Side-chain swaps in a nanobody against a Rhizobium MurR/RpiR regulator

The target is a MurR/RpiR family transcriptional regulator from Rhizobium, possibly just one domain of it.

Target sequence: MTEAHAELTGRMLDADFWMRVRCRHDGCFAPLAKLAAEHPDVFAFESGLQIAKRCQTSQTTVVRFAHHLGFEGFSQMKRAFRLALRSRIRAIN

Starting nanobody, numbered sequentially along the chain: QVKLEESGGGSVQAGGSLRLSCAASGHILVLATMGWFRQVPGKEREGVARIDLLYDSTWYADSVRDRFTISQDNAKNTVYLQMNSLKLEDTAIYYCTLIQFYLGGPGSAREVWGQGTQVTVSS

Computed backbone of the complex, before any changes:
Amino acid sequence: MTEAHAELTGRMLDADFWMRVRCRHDGCFAPLAKLAAEHPDVFAFESGLQIAKRCQTSQTTVVRFAHHLGFEGFSQMKRAFRLALRSRIRAIN
Amino acid sequence: QVKLEESGGGSVQAGGSLRLSCAASGHILVLATMGWFRQVPGKEREGVARIDLLYDSTWYADSVRDRFTISQDNAKNTVYLQMNSLKLEDTAIYYCTLIQFYLGGPGSAREVWGQGTQVTVSS
Repeated sequence: MTEAHAELTGRMLDADFWMRVRCRHDGCFAPLAKLAAEHPDVFAFESGLQIAKRCQTSQTTVVRFAHHLGFEGFSQMKRAFRLALRSRIRAIN
Repeated sequence: QVKLEESGGGSVQAGGSLRLSCAASGHILVLATMGWFRQVPGKEREGVARIDLLYDSTWYADSVRDRFTISQDNAKNTVYLQMNSLKLEDTAIYYCTLIQFYLGGPGSAREVWGQGTQVTVSS
């Protein structure tokens, strides 16, 4: 695991980061950032449609959220959450 | 295709004030830092002030600390440099900069520079 990869893993699970993202944005991304802060597992394991439904928004908005964070799309963002959670589980064990 | 639009430069007497503005347009990422560098012709550019747009934390060069204040208006993607108690030594071309970081990339920063605006302080 590279240093950049370790930084990404830590940031994906950093609730303060997500709450700052929530506070900066106009409202369409705020529910998504809140969900990421409180339930990163939902982003790791649920579909874009399920996430959109939880946040009362569209799948297009979920994709735009991923782009705004600097991911190529939802799939890359989802994999980042999965990797971060996997790394946390390995550290506990 | 991020663009920076600078304004607010000009001439002022020593002890006076100026306010520089820099508006960013295009696709702005969550992790971004904006600020100013300045350059006296024939000399190297030096950092003046920076602000982290997400965390709102600031940095200032020692030569401008307590005289200059950097701030942001996140609704307009605009940063401001309030320059008070200006000195002859503050005469320079001031360049707005934007540095963005991709969470999904290999860590490369995307760097954008404005055209520069002249600030001239006279006695």

All structures and binding effects described here are computed predictions, and none has been measured.

What does the swap L54D do in the nanobody's CDR2? The mutant is predicted to bind far more weakly than the starting design. L54 rests against the target's F17, R20 and V21, and with aspartate there the complex cannot be modelled reliably. A nearby arginine might seem to invite an acid, but the short, charged side chain probably cannot replace leucine's nonpolar contact. The starting sequence remains the working design.

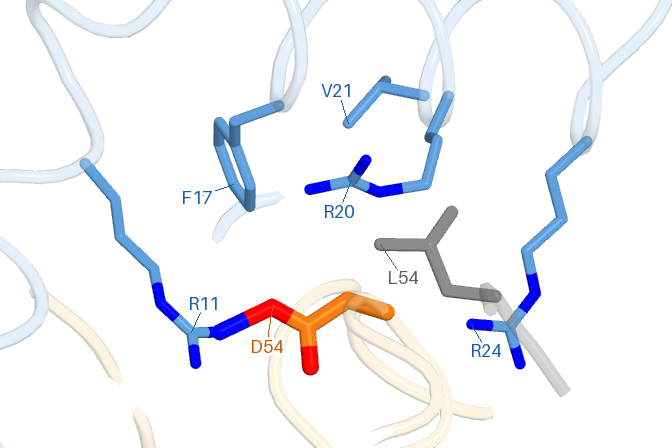
L54D near target residues R11, F17, R20, V21 and R24, with the old side chain in gray, the new one in orange and the target's residues in blue. In every panel, a dashed line is a polar contact in that particular model; some don't hold up in repeat predictions, and the text doesn't count them.

How does Y55R fare, one position along? Predicted binding is weaker, and the swap is dropped. The nanobody's Y55 hydrogen-bonds to the target's R11 and lies against its R20, whereas the mutant has no dependable placement. A likely reason is that it brings a positive charge close to those arginines.

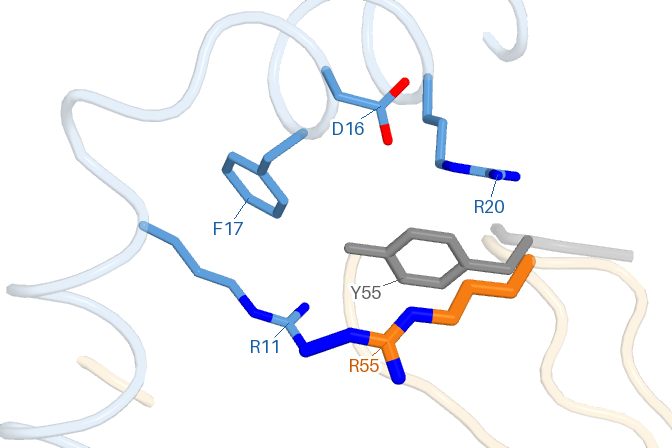
Y55R with the target's R11, D16, F17 and R20.

What happens with L54F? This mutant is predicted to bind more weakly, so leucine stays. Its position on the target is uncertain, leaving no new contacts to compare. Phenylalanine is still hydrophobic, which suggests that shape matters too: a broad, rigid ring may not fit where leucine meets the target's F17, R20 and V21.

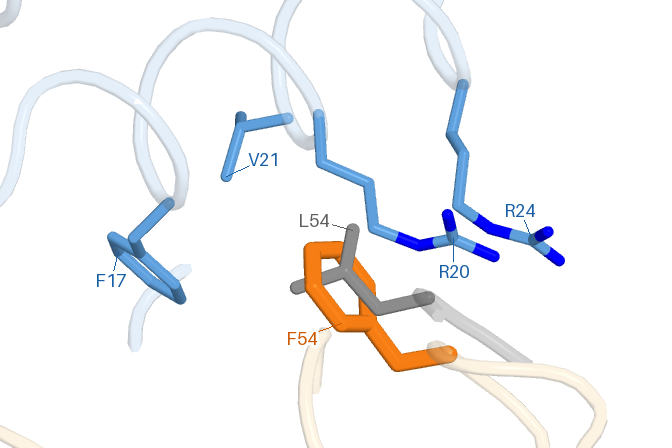
L54F with the target's F17, R20, V21 and R24.

What is the effect of Y102P in CDR3? The mutant is predicted to bind far more tightly and becomes the working design. Proline sits against the target's loop residue G70, just as tyrosine did. Elsewhere, the nanobody's L29 gains contact with the target's H68, while its Y55 loses the hydrogen bond to R11. These shifts hardly explain so large a gain. Proline restricts the backbone, so it may hold CDR3 in a shape that suits the neighboring L103 and G104, whose backbones hydrogen-bond to the target.

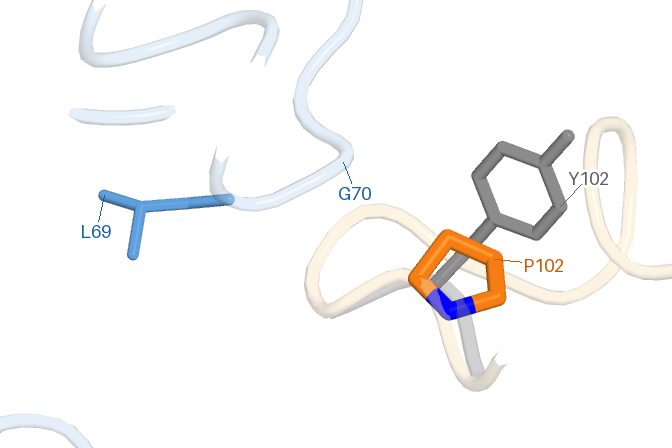
Y102P with the target's L69 and G70.

How do L29G in CDR1 and L53N in CDR2 perform together? Predicted binding is much weaker than for the working design, and neither is kept. The nanobody's L29 lay against the target's H68 and G70, and the backbone of L53 hydrogen-bonded to the target's R24. The mutant yields no trustworthy arrangement. Glycine removes a side chain and loosens the loop, while asparagine makes a nonpolar position polar. Either could be responsible.

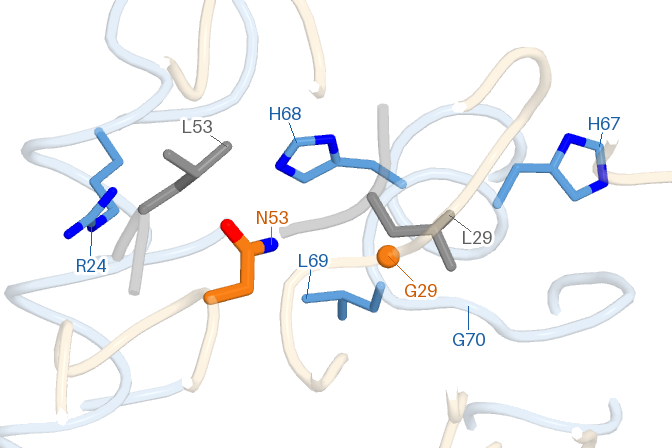
L29G and L53N with the target's R24, H67, H68, L69 and G70.

What comes of combining Y55R with L103P? The pair is predicted to bind far more weakly and is discarded. The nanobody's Y55 rested on the target's R20, while L103 nestled against L8, L69 and F71 and shared a backbone hydrogen bond with the target's L69. No convincing complex emerges after the swaps. Proline has less reach than leucine and lacks a backbone NH to donate, so it plausibly does harm, but Y55R was already unfavorable alone and the blame cannot be divided.

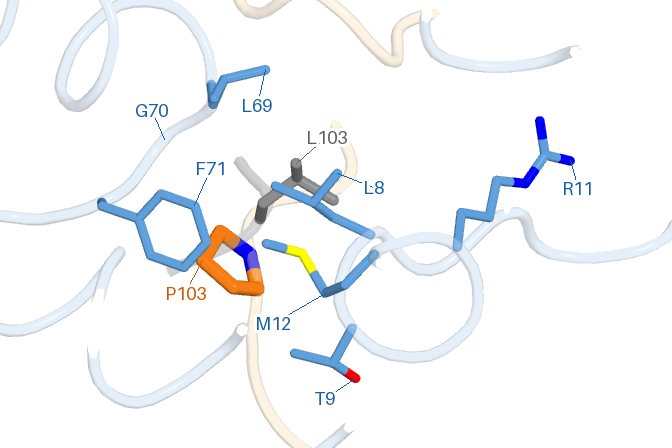
L103P with the target's L8, T9, R11, M12, L69, G70 and F71.

What does G104L do in CDR3? The prediction is much weaker binding, so glycine stays. The backbone of the nanobody's G104 hydrogen-bonds to the backbone of the target's G70 and also to Q76. With leucine, the binding geometry is unresolved. Such a close approach probably leaves little room for a bulky side chain, or needs a bend that glycine makes most easily.

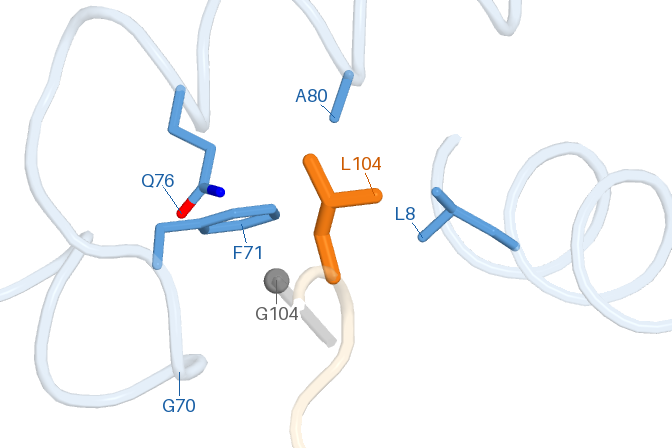
G104L with the target's L8, G70, F71, Q76 and A80.

How does the CDR3 pair I99K and L103M compare? It is predicted to bind more tightly, and both swaps enter the working design. Nanobody position 99 makes no lasting contact with the target as either residue. M103 retains leucine's contacts with the target's L8, L69 and F71, including the backbone bond to L69, and also reaches R11 and F17. The longer, more flexible methionine may fill this largely nonpolar site better, although an indirect contribution from K99 cannot be excluded.

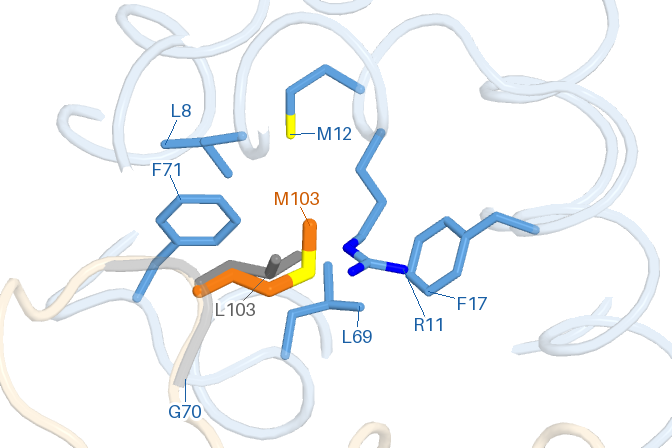
L103M with the target's L8, R11, M12, F17, L69, G70 and F71.

What follows from G105L, also in CDR3? Tighter binding is predicted, and the swap is carried forward. Like the glycine before it, the nanobody's L105 only grazes the target's G70. The difference appears next door, where the nanobody's P106 now settles against A4, H5 and L8 on a target helix. Leucine probably acts indirectly, favoring a loop shape that brings the proline to that surface.

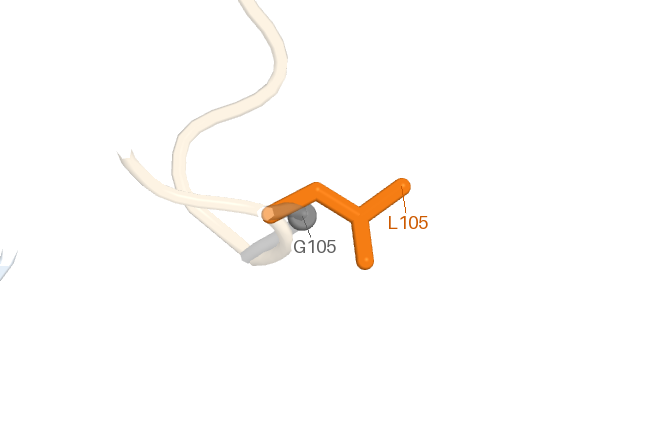
G105L, with no target residue close enough to be drawn.

What happens when L29Y is paired with M103L? The mutant is predicted to bind more weakly, leaving the working design unchanged. The nanobody's Y29 meets the target's G70 as leucine did. L103 keeps most of methionine's contacts but no longer reaches the target's R11. The nanobody's H27 gains a hydrogen bond to the backbone of the target's H67, and its D56 forms a salt bridge with the target's R24, without making up the difference. This fits a preference for methionine at 103, though the tyrosine may also carry a cost.

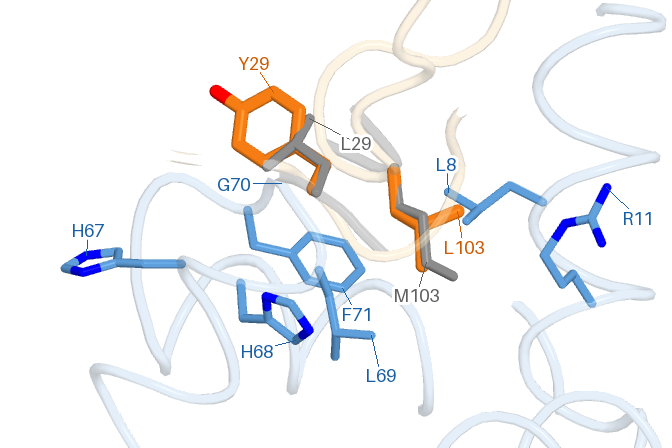
M103L and L29Y with the target's L8, R11, H67, H68, L69, G70 and F71.

How do L54E and Y55D fare together in CDR2? Predicted binding weakens, and both are set aside. The nanobody's E54 still touches the target's F17, forms a salt bridge with R20 and makes a backbone hydrogen bond to R24, but loses leucine's contact with V21. D55 stays against the target's R20 without the backbone hydrogen bond that Y55 makes to it in the working design. The nanobody's D56 pairs with the target's R24, while its V30 also loses V21. The new charge pairs apparently do not repay the lost nonpolar packing and the cost of drawing acids out of water.

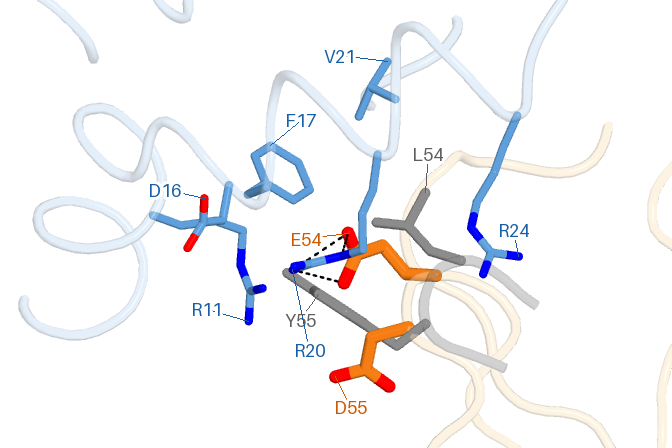
L54E and Y55D with the target's R11, D16, F17, R20, V21 and R24.

What is the result of L31I in CDR1 with Y55F in CDR2? This mutant is predicted to bind far more weakly and is not adopted. The nanobody's I31 keeps leucine's contacts with the target's R11 and F17, and F55 touches the target's F17 as well as R20. Its V30 gains the target's H25, and its D56 forms salt bridges with R20 and R24. However, the backbone hydrogen bonds from nanobody position 55 to the target's R20 and from L53 to R24 disappear. CDR2 may have shifted, but the contacts do not clearly explain so large a drop or show which swap causes it.

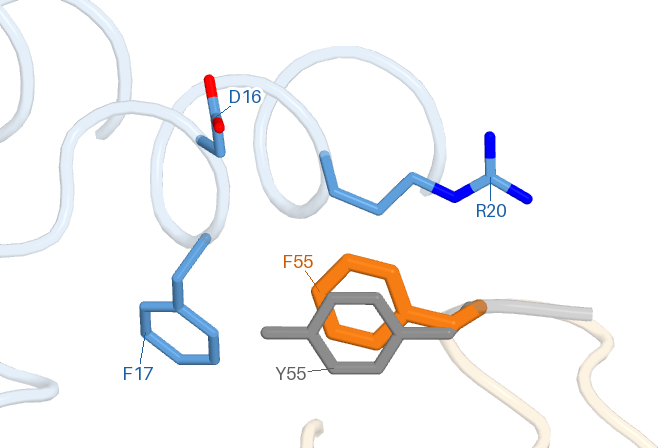
Y55F with the target's D16, F17 and R20.

What does P102R do in CDR3? Binding is predicted to be weaker, so proline remains. Arginine lies against the target's G70 just as proline does, and the contacts offer no explanation. Since both tyrosine and arginine fare worse here, proline's advantage plausibly lies in how it constrains the nanobody's loop.

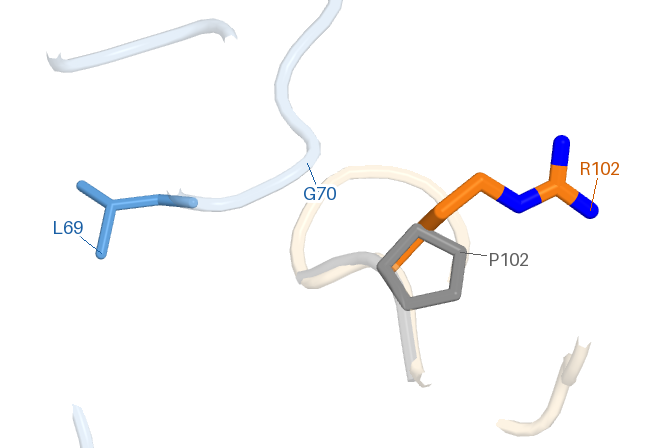
P102R with the target's L69 and G70.

How does the combination of L29P and P106N turn out? Much weaker binding is predicted, and the working design keeps neither. The nanobody's L29 rested on the target's G70, and its P106 on A4, H5 and L8. The mutant cannot be placed with any certainty. A new proline could distort CDR1 beside V30, whose backbone bonds to the target's H68, while asparagine could undo the packing and rigidity of CDR3. The two effects cannot be separated.

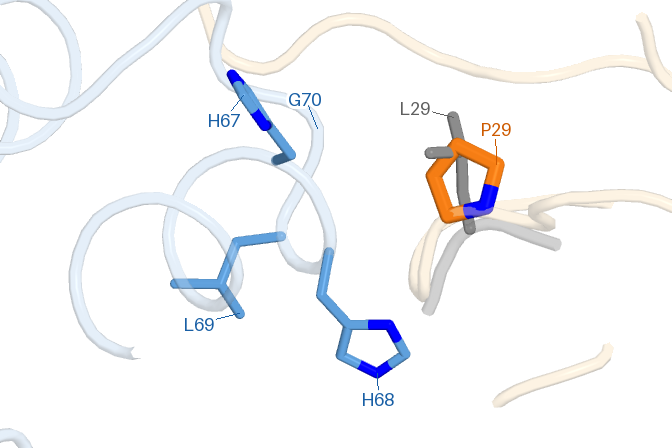
L29P with the target's H67, H68, L69 and G70.

What about G107D in CDR3? The mutant is predicted to bind more weakly, and glycine is retained. G107 only brushes the target's A4, and aspartate makes similarly faint contact with T2 and A4. Meanwhile, the nanobody's P106 loses the target's L8. The added side chain may nudge the loop away from that helix.

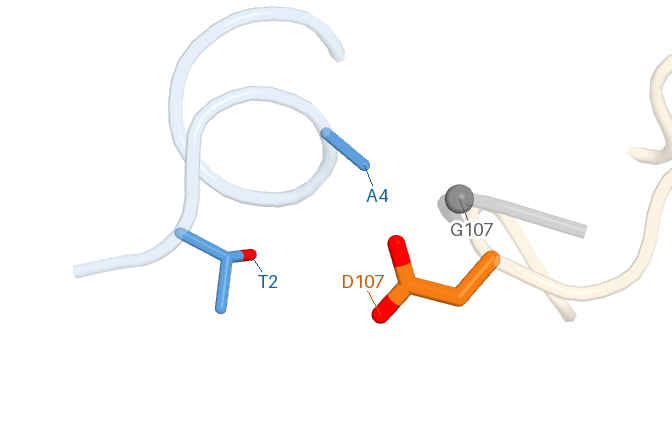
G107D with the target's T2 and A4.

What does V30T change in CDR1? Predicted binding is about the same, and the working design keeps valine. V30 fits against the target's F17, V21, H68 and L69, with a backbone hydrogen bond to H68. The similarly shaped threonine keeps that bond and the contacts with V21 and L69. It gives up packing against F17 and H68 but adds hydrogen bonds to H68, and the exchange seems to balance out.

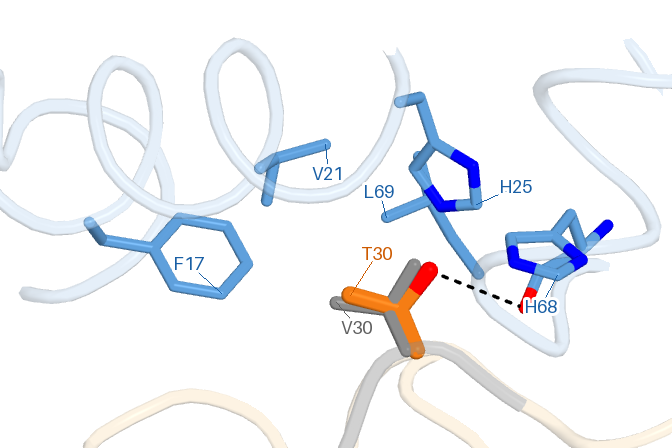
V30T with the target's F17, V21, H25, H68 and L69.

The best design overall carries I99K, Y102P, L103M and G105L, all in CDR3. It is predicted to bind far more tightly than the starting nanobody, with a confidently modelled interface.

Final sequence: QVKLEESGGGSVQAGGSLRLSCAASGHILVLATMGWFRQVPGKEREGVARIDLLYDSTWYADSVRDRFTISQDNAKNTVYLQMNSLKLEDTAIYYCTLKQFPMGLPGSAREVWGQGTQVTVSS

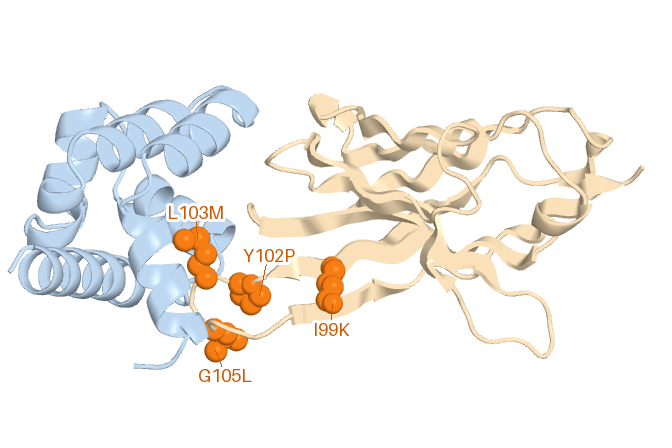
The whole final complex, with the target in pale blue, the nanobody in pale orange and the side chains that differ from the start as orange spheres.

Against this target, the predictions favor well-fitted nonpolar side chains supported by backbone hydrogen bonds. In CDR3, they favor proline at 102, a long, flexible methionine at 103 against the target's L8, R11, F17, L69 and F71, and glycine at 104 beside the target's G70 and Q76. Leucine at 105 appears to help P106 reach the target's first helix, and glycine is preferred to aspartate at 107. In CDR1, position 30 takes a small branched residue, valine or threonine, bonded to the target's H68. In CDR2, leucine at 54 and tyrosine at 55 suit the target's surface around F17, R20 and V21. The nanobody's leucines at 29, 31 and 53 are worth keeping, though they were changed only in pairs of swaps.

The predictions argue against an acid or a bulky ring at nanobody position 54, arginine at 55 or 102, and a large side chain at 104. They also discourage trading nonpolar packing or backbone bonds for salt bridges with the target's R20 and R24, since no mutant that gained those bridges is predicted to bind more tightly.